Mutations in a minibinder against a DUF302 domain-containing protein

Target, a DUF302 domain-containing protein from unclassified Flavobacteriales (possibly one domain of it): MYYIEKNVNMPIEKADEKVREALKEVGFGIITEIDMQATLKKKIDKDIKPYKILGACNPNFAYQAIQEEEKIGIMLPCNVPLIDNGDGTTNVAVMNPVTALSIVGNDKIIPFAEEVKVLLEKALNSL

Starting binder, 67 residues: SVLEKMSLEQLKDLLPILIMNFIVNVFQLMLAEDDDDPDEEEEEELREKIRELAELIAEVVRLIKAQ

The site is largely hydrophobic. In the starting design, binder helix 1 runs from target Tyr2, Met75 and Met95, across the strand residues Ile53, Asn79 and Ile34, to a target helix bearing Met36, Thr39, Leu40, Lys42 and Lys43. Binder helix 2 covers target Ile74, and the binder's N-terminal loop lies beside target Ser102, Ile103 and Gly105. All structures and binding outcomes here are computed predictions, not experimental measurements. Each design is made from, and compared with, the best design so far, called the parent.

(1) With L14W and L56M, predicted binding is weaker than for the starting design. In the parent, binder Leu14 only grazes target Met75, Thr99, Ala100 and Ser102, while Leu56 of helix 2 rests against target Ile74 and Ile103. The mutant cannot be placed reliably, so its contacts are unknown. The indole may be too bulky, or the flexible methionine may fit less well than leucine.

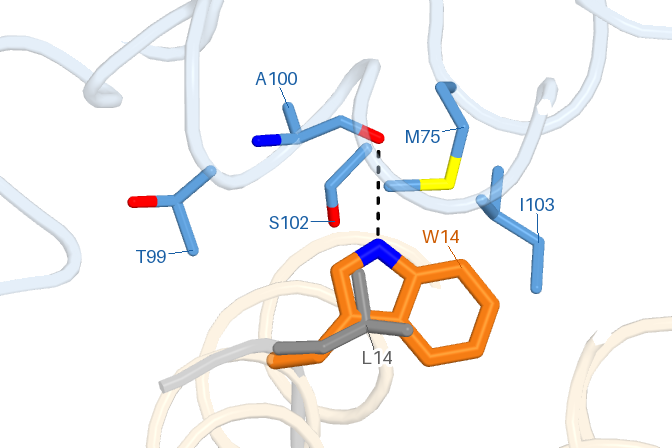
L14W, with the old side chain in gray, the new one in orange, and target Met75, Thr99, Ala100, Ser102 and Ile103 in blue. The close-ups each come from a single predicted structure, whose polar contacts are dashed; the description keeps to bonds found in a majority of the models.

(2) The combination of I17L, K49M and L53F ranks far lower. Binder Ile17 normally sits among target Tyr2, Met75, Met95, Thr99 and Ala100. On helix 2, Lys49 and Leu53 both touch target Ile74, and Lys49 also hydrogen-bonds to the backbone of target Gly73 and Leu76. Methionine cannot donate those bonds, and the other mutations reshape hydrophobic contacts, but no dependable complex emerges to separate these explanations.

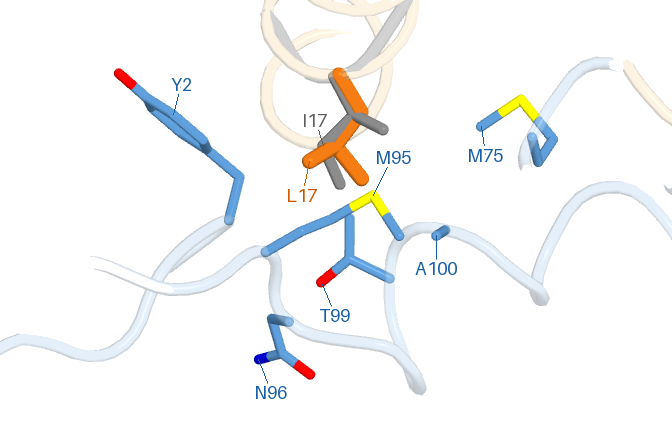
I17L, with the variant overlaid on the parent's pose, among target Tyr2, Met75, Met95, Thr99 and Ala100.

(3) F27Y and L53E together are predicted to weaken binding greatly. The parent's Phe27, on helix 1, lies against target Ile34, Met36, Thr39 and Leu40, and its Leu53 against target Ile74. The mutant's position is uncertain. Both mutations bring polar groups to mostly nonpolar surfaces, where a hydroxyl or carboxylate could lose water without finding a partner.

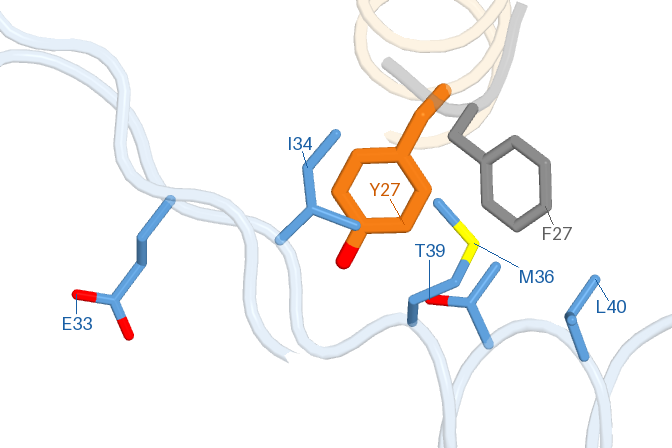
F27Y beside target Ile34, Met36, Thr39 and Leu40.

(4) A design carrying L3M, D13T and P16L is predicted to bind far worse. In the parent, Leu3 brushes target Ile103, Asp13 lightly meets target Met1, Tyr2 and Thr99, and Pro16 rests on target Tyr2. No trustworthy arrangement is found for the mutant. Replacing proline could alter both that ring contact and the local shape of helix 1, although the other mutations may contribute.

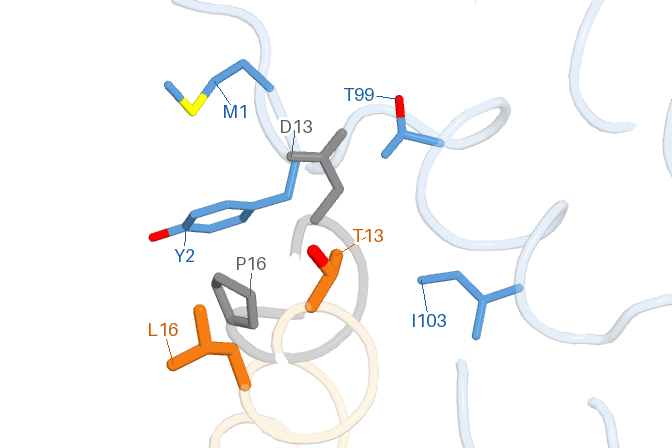
D13T and P16L near target Met1, Tyr2, Thr99 and Ile103.

(5) Introducing L3I, L31N and D34L weakens predicted binding. Binder Ile3 makes fuller contact with target Ile103 than leucine does, while Asn31 gives up a marginal contact with target Thr39. Binder Leu34 still lies against target Lys42 and Lys43, but cannot form the salt bridges that Asp34 makes with them. The loss of charge pairing is a plausible cause, though it is not tested alone.

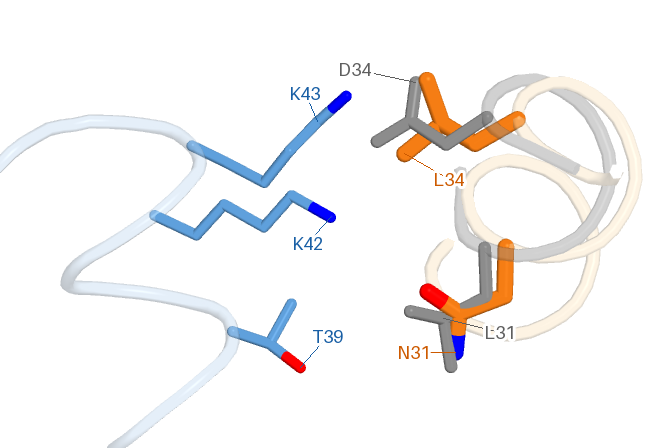
D34L and L31N with target Thr39, Lys42 and Lys43.

(6) V24I paired with F27N ranks much lower than the parent. Binder Val24 touches target Ile34 and Ile53, one helical turn from Phe27 and its hydrophobic patch. The mutant has no well-defined placement. A small, polar asparagine probably cannot cover the surface beneath the phenyl ring, and the larger isoleucine may add crowding.

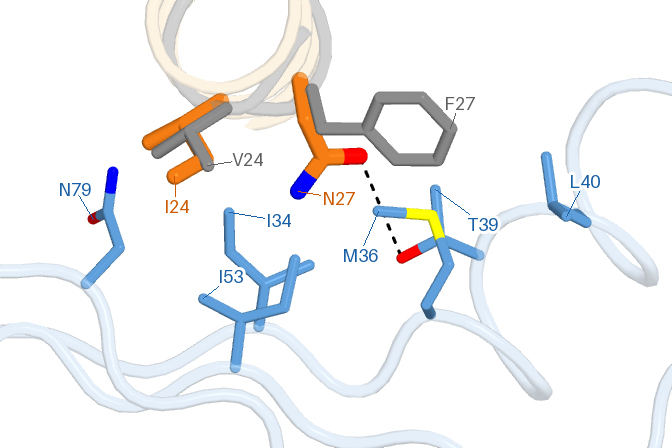
F27N and V24I with target Ile34, Met36, Thr39, Leu40, Ile53 and Asn79.

(7) The L14F and M30Q design is predicted to bind worse. Binder Phe14 settles against target Met75, Ala100 and Ile103, a closer engagement than leucine achieves, and Gln30 keeps methionine's contact with target Lys43. Elsewhere, binder Val2 loses target Gly105. The contacts do not clearly explain the result; the ring may displace the N-terminal loop, or glutamine may suit the lysine's aliphatic stem less well.

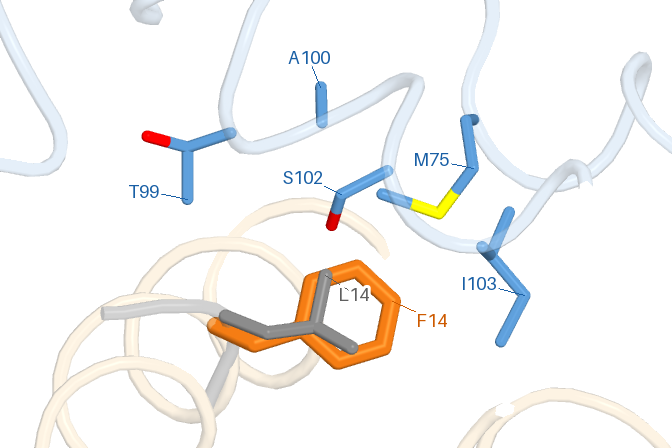
L14F next to target Met75, Thr99, Ala100, Ser102 and Ile103.

(8) With I17Y and Q28L, predicted binding is stronger. Binder Tyr17 retains isoleucine's contacts with target Tyr2, Met75, Met95, Thr99 and Ala100, and adds a hydrogen bond to the Met75 backbone. Binder Leu28 keeps glutamine's contact with target Ile34 and also reaches Thr32. Nearby, binder Met20 trades target Asn79 for Pro81 and Met95, and binder Asn21 moves its hydrogen bond from target Asn79 to the Ile74 backbone. Tyrosine seems suited to a hydrophobic pocket with an available backbone partner, and leucine to the nonpolar strand surface, but their contributions cannot be separated. Both are carried forward in the new parent.

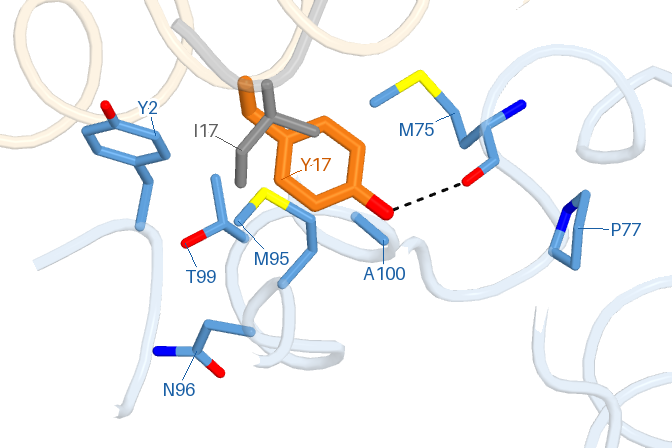
I17Y among target Tyr2, Met75, Pro77, Met95, Thr99 and Ala100.

(9) Adding M20F, M30I and E55K gives a design that ranks higher. Binder Phe20 meets target Ile53, Pro81 and Met95, as methionine does, and Ile30 stays against target Lys43. Position 55 on helix 2 has no lasting target contact before or after. Binder Val2 regains target Gly105, while Val24 loses target Ile34. These small shifts do not account for the gain. A rigid ring may fill the hollow at position 20 better, but the other mutations could also matter. This design becomes the parent, with all three retained.

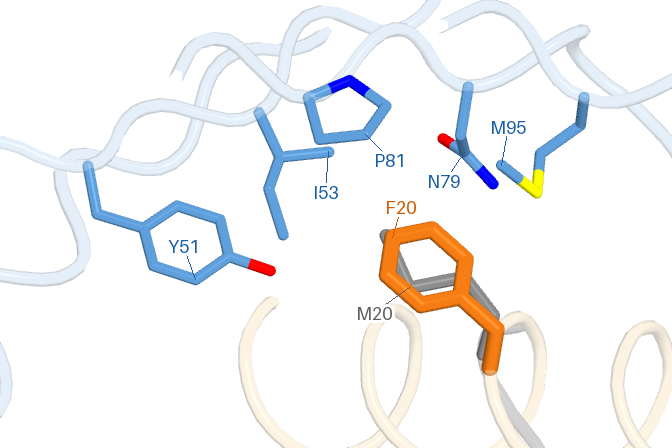
M20F with target Tyr51, Ile53, Asn79, Pro81 and Met95.

(10) K12E, V24A and L31K are predicted to weaken binding sharply. In the current parent, Val24 contacts target Ile53 and Asn79, Leu31 contacts target Ile34, and Lys12 has no persistent partner. The mutant cannot be positioned with confidence. Alanine could leave a gap beneath the middle of helix 1, though either charge change might also be responsible.

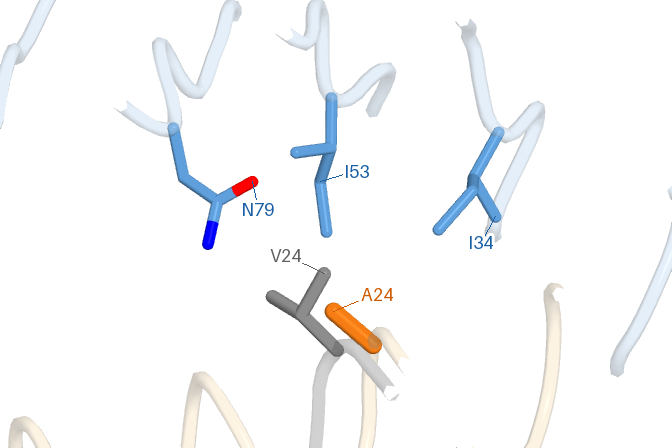
V24A facing target Ile34, Ile53 and Asn79.

(11) Predicted binding is far weaker with V24A, E43M and V61T. Binder Glu43 and Val61 belong to helix 2, and neither engages the target steadily, so Val24, on target Ile53 and Asn79, is the only interface residue changed. The modelled complex is again unreliable. This points toward the loss of valine's methyl groups, although the helix 2 mutations could disturb the binder's own fold.

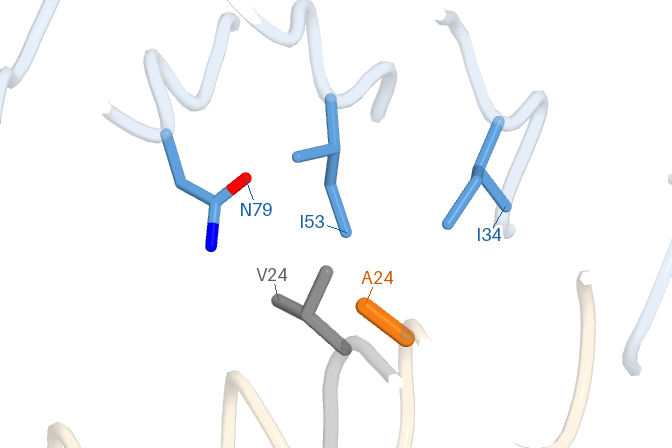
V24A and the surrounding target residues Ile34, Ile53 and Asn79.

(12) The design with I19K and V24A ranks far below the parent. Binder Ile19 lies on helix 1 without a stable target contact, whereas Val24 faces the target's strands. No clear binding mode is obtained. A cavity over target Ile53 is a reasonable inference, with a possible added cost from replacing a hydrophobic residue with lysine.

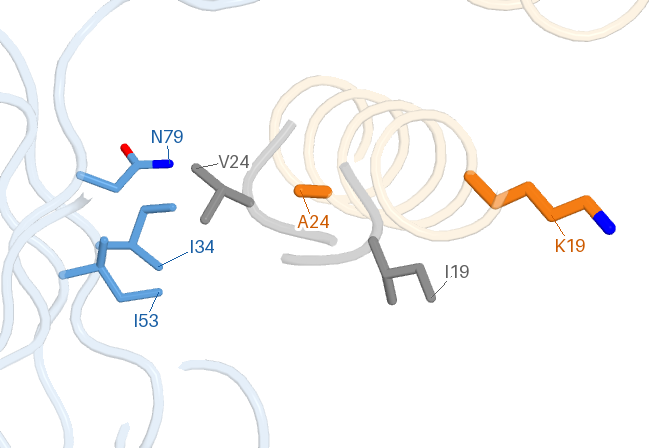
V24A and I19K with target Ile34, Ile53 and Asn79.

(13) Combining V24A with A58G makes predicted binding much weaker. Binder Ala58 has no regular contact with the target, though glycine could loosen helix 2, and the mutant's placement is unresolved. V24A is not tested alone, but its large losses alongside different mutations strongly suggest that valine's fit against target Ile53 and Asn79 matters.

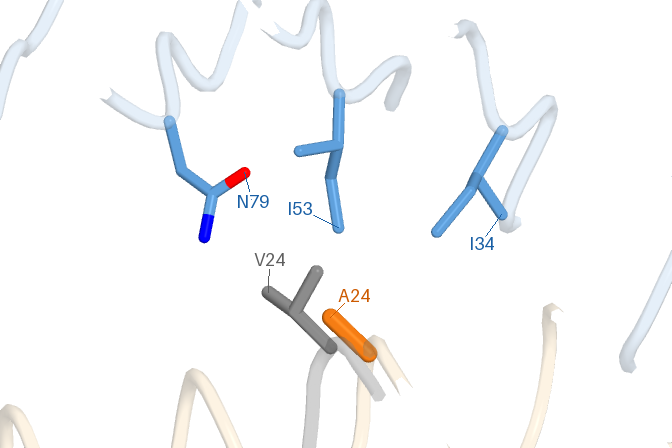
V24A opposite target Ile34, Ile53 and Asn79.

(14) L31K and E43M leave predicted binding about the same, and the parent is kept. Binder Lys31 exchanges leucine's contact with target Ile34 for a hydrogen bond to the backbone of target Glu33, perhaps an even trade. Binder position 43 remains without a steady partner. These mutations accompany V24A in designs 10 and 11 respectively, so their tolerance here further implicates the alanine.

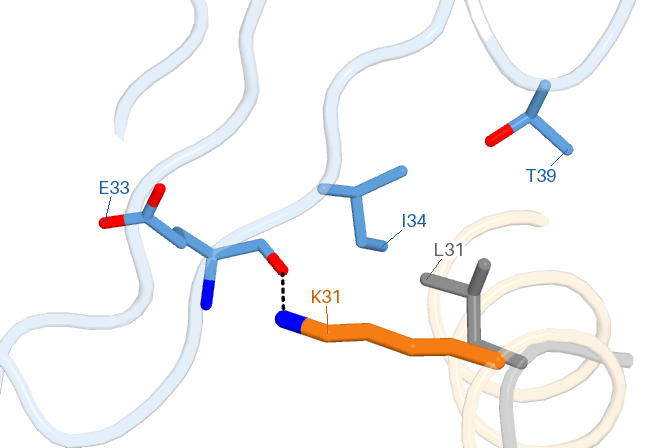
L31K near target Glu33, Ile34 and Thr39.

(15) A binder bearing V2P, Y17I and L31E is predicted to bind much worse. Binder Ile17 still touches target Tyr2, Thr99 and Ala100, but lacks tyrosine's contacts with Met75 and Met95 and its backbone hydrogen bond. Binder Pro2 keeps target Val104 and Gly105 but loses Ile103, which also parts from binder Leu14 and meets Leu3 instead. Binder Glu31 only skims target Glu33, Ile34, Asp35 and Thr39. New contacts of binder Phe20 with target Asn79, and of Val24 with target Ile34, evidently do not compensate. A less well filled pocket would agree with design 8, but repulsion between acidic side chains and the altered loop are also candidates.

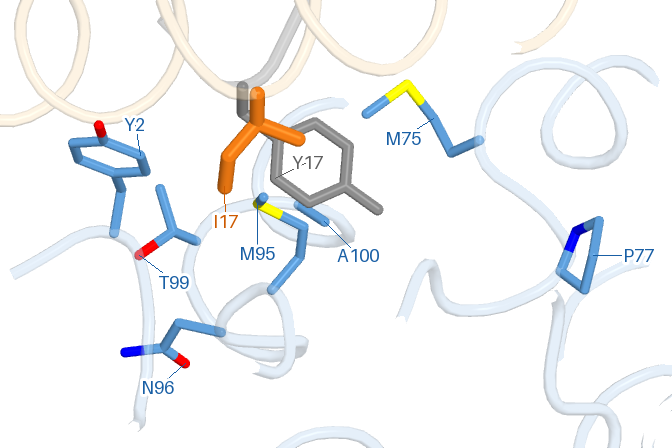
Y17I among target Tyr2, Met75, Pro77, Met95, Thr99 and Ala100.

(16) With L14R, F20Y and E52D, the design ranks far lower. In the parent, Leu14 leans on target Ile103, Phe20 on target Ile53, Pro81 and Met95, and Glu52 on target Ile74. The mutant yields no credible bound structure. Arginine brings charge to a nonpolar contact, tyrosine may bury an unpaired hydroxyl, and aspartate may be too short to reach Ile74; any of these could contribute.

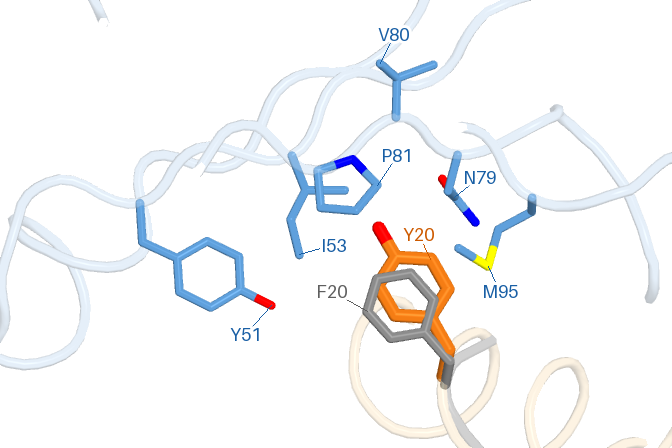
F20Y, with the variant overlaid on the parent's pose, beside target Tyr51, Ile53, Asn79, Pro81 and Met95.

The best design overall is design 9, which carries I17Y, M20F, Q28L, M30I and E55K. It ranks far higher than the starting design, and its interface is predicted with confidence.

Final sequence: SVLEKMSLEQLKDLLPYLIFNFIVNVFLLILAEDDDDPDEEEEEELREKIRELAKLIAEVVRLIKAQ

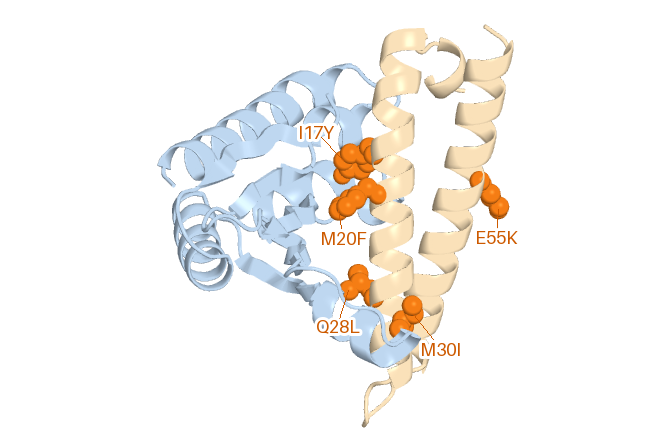
The whole final complex, with the target in pale blue, the binder in pale orange and the side chains that differ from the start as orange spheres.

Against this target, the predictions favor a helix with a closely fitted hydrophobic face, built on binder positions 17, 20, 24, 27 and 28. Because every design combines mutations, the preferences at single positions are inferred. Position 17 favors tyrosine, which occupies the pocket by target Tyr2 and Met95 and bonds to the Met75 backbone. Phenylalanine suits position 20, over target Ile53, Pro81 and Met95, and position 27, over target Ile34, Met36 and Leu40. Between them, position 24 favors valine, while leucine at 28 extends the face to target Thr32.

Polar contacts border this face in the best model. Binder Asn21 bonds to the backbone of target Ile74, binder Lys49 to that of target Gly73 and Leu76, and binder Asp34 pairs with target Lys43. Binder position 31 appears to accept leucine or lysine.

The predictions argue most consistently against alanine at binder position 24. They also disfavor designs with polar groups at 20, 27 or 53, large aromatics or arginine at 14, or glutamate at 31, and those that give up binder Pro16, Tyr17, Asp34 or Lys49.